User: A tyrosine sits on a loop beside the largely hydrophobic strands of this site, on a DUF1934 domain-containing protein from Listeriaceae. The binder is a helical minibinder of 63 residues.

Target: MSNKEKTPVQLRLRTISKQEMEEECTEMAASGVFYLDHTTGSRYLHYEEEQEAGVIRTVLKITDQEVLLMRSGAVNMRMHFFRERKRSTISVDYGAGKLMMESELLNIEEAYVQDEVFSGKIEFQYELLDRGVNIGLFDVSMILEEDKE

Starting binder: MSELEKAVAELKRVANDGEPMTPEKLRRILELIKKVRELAEENGDAAAFKEAIKTLKDVLSGF

The predicted pose of the binder on its target:
């Protein structure tokens, strides 16, 4: 038996994006799987979304040093954050080319409770930069509840 | 119209055309954002890139 026991979850995701005086909020729900790799301590969240462009698959990996978010489907997106305050990369590969931008993780909070059922919360905030210029601030909130269907 | 102005107008047109977000449309939007970014840098016109940033945020938030 692997140290990786996967927990089916219902995910509620909220993203608030801010630029200057404008603020937009996006919300979605999805079914996913959460697990902790006890060998490495890595936390993983996998989920899928059905969008007009097709199915989008997301993998979120969190360690004590970094946060990695990968989204795949019609385009491929990779967001790599460091828990230390330092610049990192966001890439969007759309087949004919690639957009490369900078980002910086400002904070991340995780809380997990495993009593009779699992629940979790992952919240993080990052800046988006293009060639040194701040172009946006994103607040991401993920609420996980064990799916006992 | 300048190359930059044409690119910004085309991005607005495609992003707001009311058509379904197909994979082809999404790729075209991302190509136009990249084109606007490069042209804006060449012209030193940060304001022209502002519209592309709004579209990029929508893609990143919902994508």
């Amino acid at each position: 038996m692997s140290n990786k026991e996967k927990t089916p979850v219902q995910l509620r995701l909220r993203t608030i994006s801010k630029q200057e005086m404008e603020e937009e909020c996006t919300e979605m729900a999805a079914s996913g799987v959460f697990y902790l790799d006890h060998t490495t301590g890595s936390r993983y969240l996998h989920y899928e979304e059905e969008q007009e462009a097709g199915v989008i698959r997301t993998v979120l990996k969190i360690t004590d040093q970094e946060v990695l978010l990968m989204r795949s489907g019609a385009v491929n997106m990779r967001m790599h954050f460091f828990r230390e305050r330092k610049r990192s990369t966001i890439s969007v590969d759309y087949g004919a080319g690639k957009l490369m931008m900078e980002s910086e993780l400002l904070n991340i909070e995780e809380a997990y409770v495993q009593d009779e059922v699992f629940s979790g919360k992952i919240e993080f905030q990052y800046e988006l930069l293009d060639r040194g210029v701040n172009i946006g601030l994103f607040d991401v909130s993920m609420i996980l509840e064990e799916d006992k269907e | 119209m300048s190359e930059l102005e044409k690119a910004v107008a085309e991005l607005k047109r495609v992003a707001n055309d009311g058509e379904p977000m197909t994979p082809e449309k999404l790729r075209r939007i991302l190509e136009l954002i990249k084109k606007v970014r490069e042209l804006a840098e060449e012209n030193g016109d940060a304001a022209a890139f502002k519209e592309a940033i709004k579209t990029l945020k929508d893609v990143l938030s919902g994508f």

How do they meet?

Advisor: That tyrosine, target Y94, lies against binder R27, L30 and E31 in helix 2. Helix 3 reaches target I135 and F138, and salt bridges form with target E20, E22, D130 and R131. All structures and binding changes here are computed predictions, unconfirmed by measurement.

User: Does F49L+F63I render the binder less effective at binding?

Advisor: No, it is predicted to be more effective, and becomes the running best. At the binder's tail, F63 touches only target M77, whereas I63 nestles among target L69, R71, M77 and M79 and adds a backbone hydrogen bond to target Y126. Binder position 49 meets target D130 either way. The branched tail residue plausibly fits better, though neither swap is tested alone.

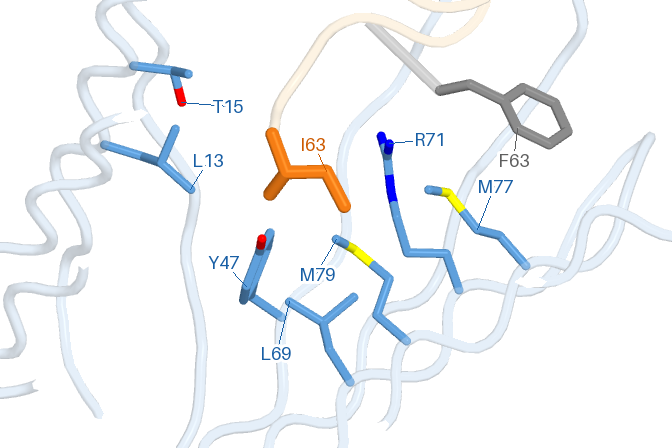
F63I near target L69, R71, M77 and M79, with the old binder overlaid on the new pose (old side chain gray, new orange, target residues blue). Each close-up shows one of several predicted models, with close polar atoms joined by dashes; only those that persist from model to model count as bonds in the text.

User: Does M21E+P23F+R37K hurt or help?

Advisor: It hurts predicted binding badly, leaving no reliable bound structure. Binder M21 normally rests against target E52, which could repel a glutamate. The other swaps put a bulky ring beside target A53 and A74 and replace the arginine paired with target D130. Any could contribute.

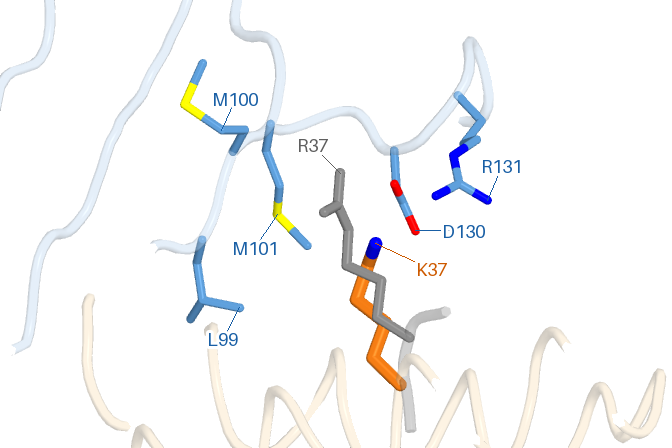
R37K near target M100, D130 and R131.

User: How does R27K+I33V+E38N+A46V change affinity?

Advisor: It probably raises it, by prediction, and all four swaps carry forward. The contacts don't explain why. Binder K27 loses arginine's hydrogen bond to the target A74 backbone, and binder V33 draws back from target L99. Binder N38 and V46 merely graze target R131 and V133.

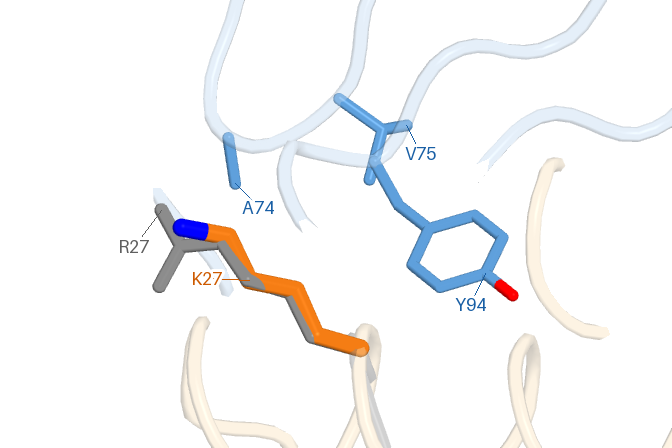
R27K near target A74, V75 and Y94.

User: Is the L26F+L30D+I63A variant predicted to strengthen or weaken binding?

Advisor: To weaken it greatly, with no convincing placement. Binder L26 and L30 normally cover target V75, and the latter also meets target Y94. Aspartate would put charge on this greasy patch, phenylalanine may crowd it, and alanine would underfill the tail's pocket around target L69 and M79.

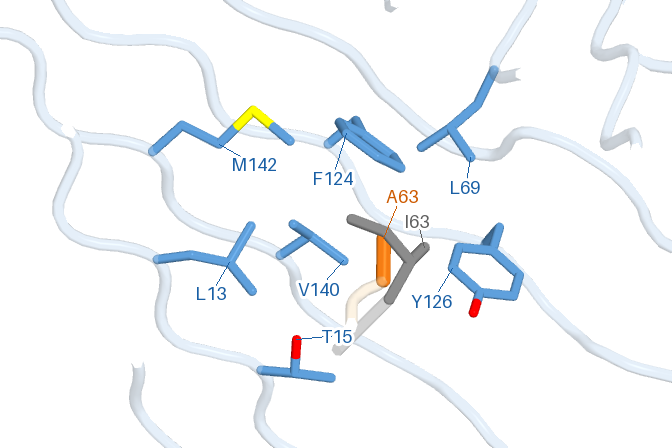
I63A near target L69, Y126 and V140.

User: Is R37I+K57W+S61N an upgrade over the running best?

Advisor: No, it's a predicted downgrade. Binder W57 spreads onto target M77, I90 and M101, and binder N61 hydrogen-bonds to target E49 instead of Q51. But binder I37 gives up the salt bridge to target D130 and hydrogen bonds to target M100 and R131, while helix 2 loses contact with target A53, A74 and V75. The added packing apparently doesn't compensate.

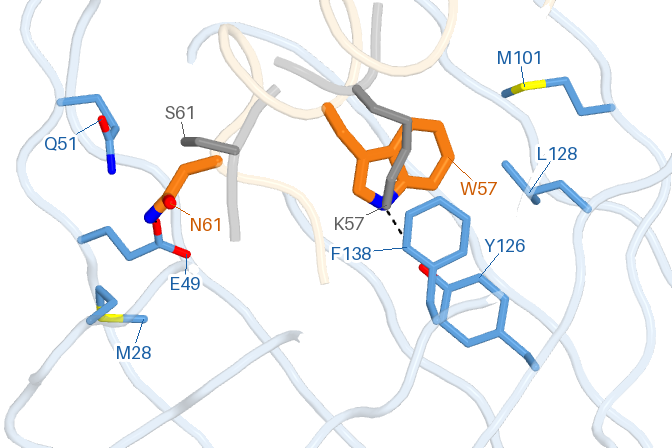
K57W+S61N near target E49, Q51, M101 and Y126.

User: Any binding penalty from M21F+R37Y+L56Y?

Advisor: Yes, a large predicted penalty, and no trustworthy complex. Aromatic rings replace the methionine on target E52, the arginine on target D130 and the leucine on target L99 and M101. Crowding is plausible, but can't be pinned on one swap.

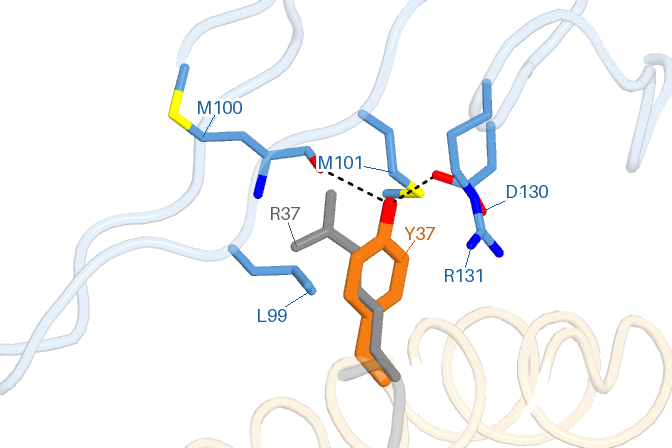
R37Y near target L99, M101 and D130.

User: Does I29V+R37S make the binder less effective?

Advisor: Yes, it is expected to bind less well. Binder position 29 has no lasting target contact before or after. Binder S37 hydrogen-bonds to target R131 but lacks arginine's reach to target L99, M100 and D130. That loss may matter in this setting, or the smaller valine may loosen the binder's own fold.

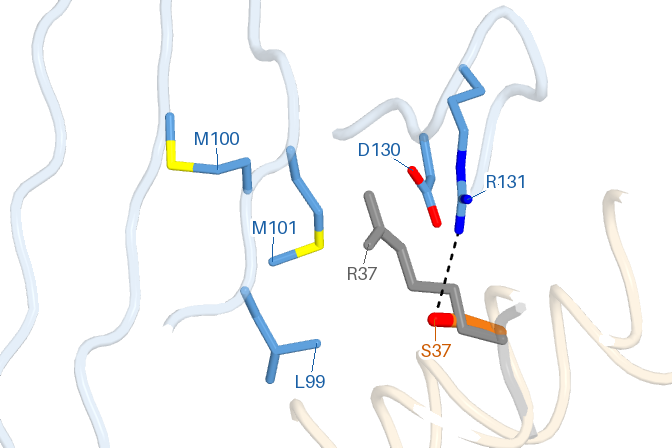
R37S near target L99, M100, D130 and R131.

User: Say whether E31W+K50E+I53V+L56E hurts or helps.

Advisor: It hurts severely in the prediction, which finds no dependable docking. Binder K50 pairs with target E20, so reversing its charge invites repulsion, and L56E brings an acid to hydrophobic target L99 and M101. The other swaps alter residues resting on target Y94 and I135, so the cause stays unresolved.

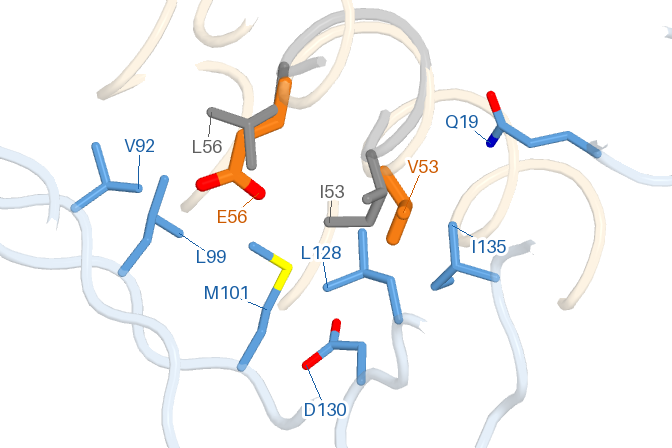
L56E+I53V near target L99, M101 and I135, with the variant overlaid on the earlier design's pose.

User: What does M21N+K50F+I63Y do to affinity?

Advisor: It probably lowers it sharply, and the modelled binder finds no clear position. K50F removes the salt bridge to target E20, and M21N shortens the side chain lying on target E52. Tyrosine may also be too large and polar for the tail's pocket at target L69, M79 and V140.

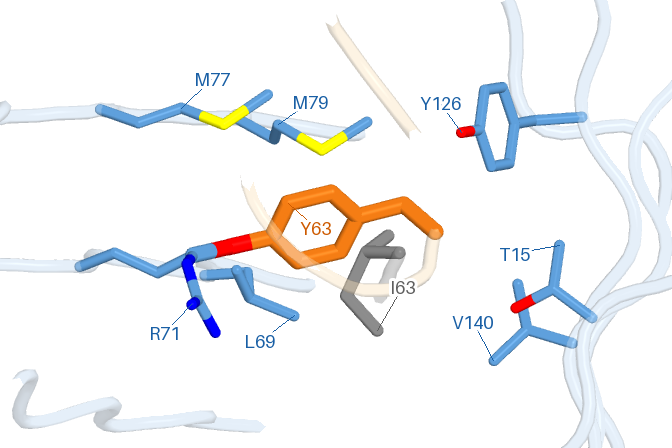
I63Y near target L69, M79, Y126 and V140.

User: Is K34D+R37S+K57V predicted to strengthen or weaken binding?

Advisor: To strengthen it, making this the running best. Binder D34 keeps lysine's contact with target L99 and adds packing and a hydrogen bond to target Y94, whose hydroxyl suits a carboxylate. Binder V57 stays on target F138 but loses target Y126 and L128, while binder S37 keeps only a backbone hydrogen bond to target R131. Since R37S also appears in a poorer variant, its companions seem to matter.

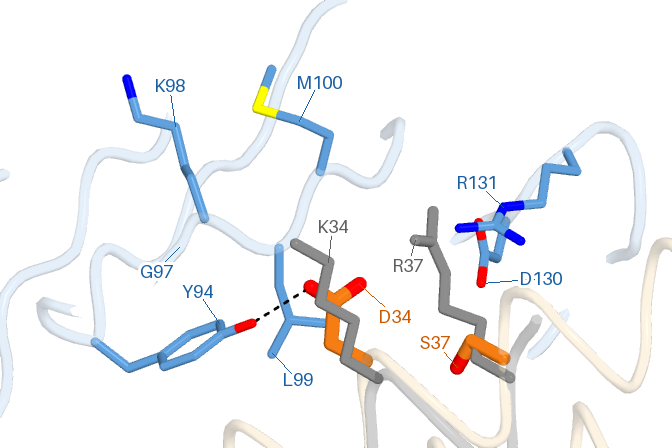
R37S+K34D near target Y94, L99 and R131.

User: Is E31A+I53V an upgrade?

Advisor: No, it's a predicted sideways move, and isn't kept. Binder A31 still touches target Y94, and binder V53 holds target I135 while trading target M101 for D130. The smaller side chains seem to preserve enough packing.

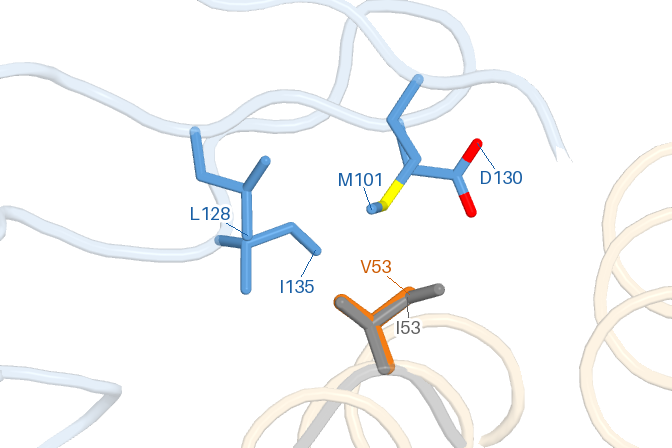
I53V near target M101, D130 and I135.

User: Any penalty from P23A+E31A+S61K?

Advisor: None predicted, and no bonus, so the running best stands. The alanines keep the old contacts with target A53 and Y94. Binder K61 loses serine's hydrogen bonds to target Q51 and R71, suggesting these are dispensable here.

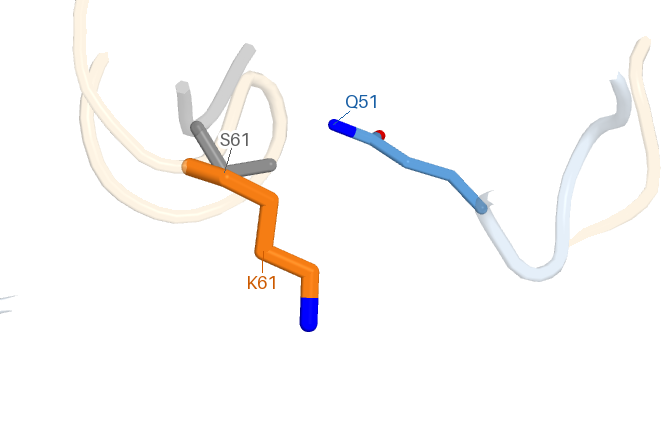
S61K near target Q51.

User: Does S37Y+K54A+L60M+I63V render the binder less effective?

Advisor: Yes, far less, as computed. Binder Y37 exchanges a backbone hydrogen bond to target R131 for packing against target L99, M101 and I135, and K54A removes the salt bridge to target E24. Binder M60 keeps leucine's contacts, while the smaller V63 still reaches target L69 and M79. Lost polar contacts and a looser tail may contribute, but don't clearly explain so large a drop.

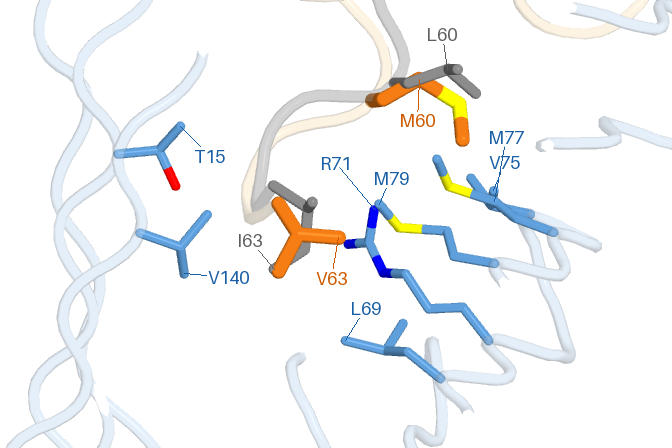
I63V+L60M near target L69, V75, M77 and M79.

User: Does L30G+L49F hurt or help?

Advisor: It hurts predicted binding greatly, with no credible bound arrangement. Glycine strips away the side chain covering target V92, Y94 and L99, and tends to destabilize helices. L49F restores the starting residue beside target D130, which makes glycine the likelier cause, though it isn't isolated.

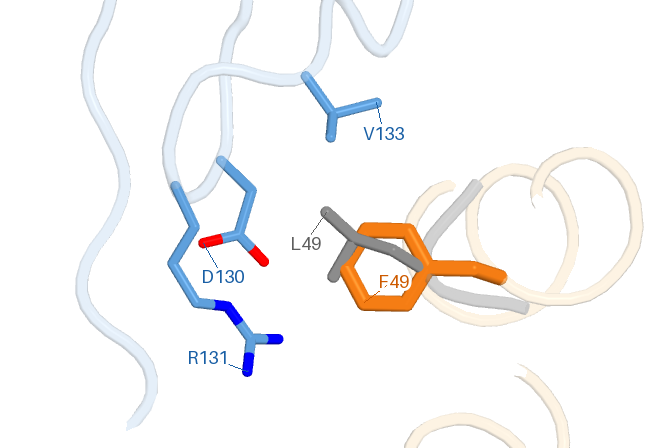
L49F near target D130, R131 and V133.

User: How does P20K+E31M+L49A+L60Y change affinity?

Advisor: Predicted affinity is about unchanged, so these swaps aren't kept. Binder K20 settles onto target E52, and binder M31 stays on target Y94. Binder A49 loses target V133, while binder Y60 keeps target V75 and M77 but loses target R71 and V92. Gains and losses may cancel.

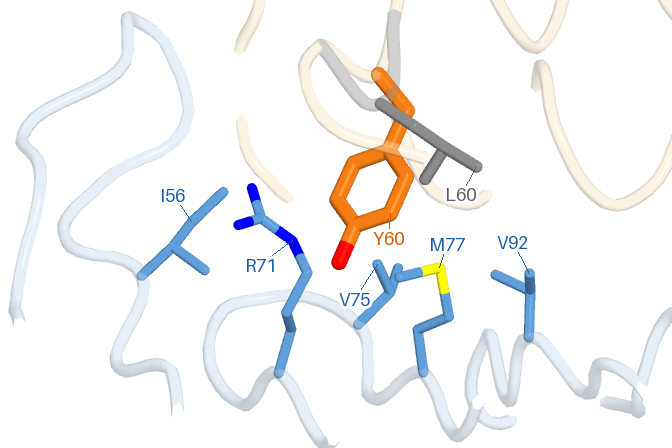
L60Y near target R71, V75, M77 and V92.

User: Is P23A+E31A predicted to strengthen or weaken binding?

Advisor: Neither; predicted binding stays about the same, and the running best remains. Binder position 23 only brushes target A53 either way, and binder A31 still meets target Y94. Neither original side chain appears essential.

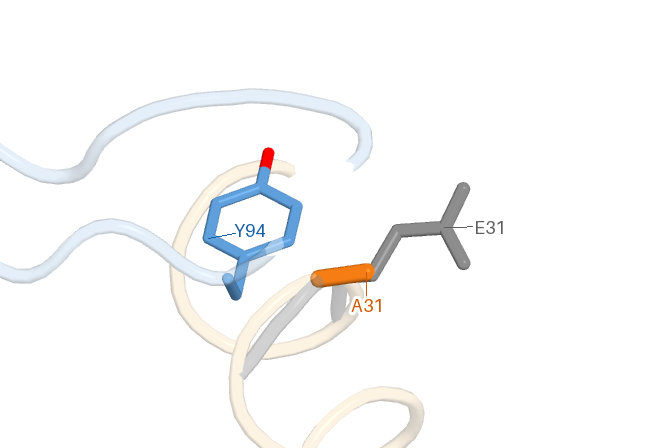
E31A near target Y94.

User: Which design comes out best, and what does this target want?

Advisor: The best carries R27K+I33V+K34D+R37S+E38N+A46V+F49L+K57V+F63I. It is predicted to bind far better than the start, with a confidently modelled interface.

Final binder: MSELEKAVAELKRVANDGEPMTPEKLKRILELVDKVSNLAEENGDVAALKEAIKTLVDVLSGI

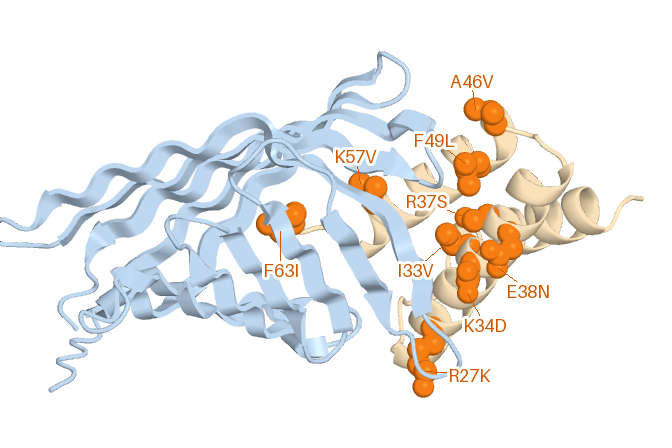
The final complex, with the target pale blue, the binder pale orange and side chains that differ from the start as orange spheres.

The predictions favor a mostly aliphatic binder face, though grouped swaps make each position's role an inference. Binder L30 and L56 cover the patch around target Y94, L99 and M101, and binder I63 fills the pocket at target L69, M79 and Y126. Polar contacts surround that face: binder D34 with target Y94, the backbone of binder M21 with target E52 and A53, binder S37, N38 and E41 with target R131, and binder K50 and K54 with target E20 and E24.

Binder positions 23, 31, 49, 53, 60 and 61 tolerate some change. The predictions disfavor variants that put acid or glycine at binder position 30, acid or tyrosine at 56, or tyrosine at 37, and those that replace binder M21, K50, K54 or I63.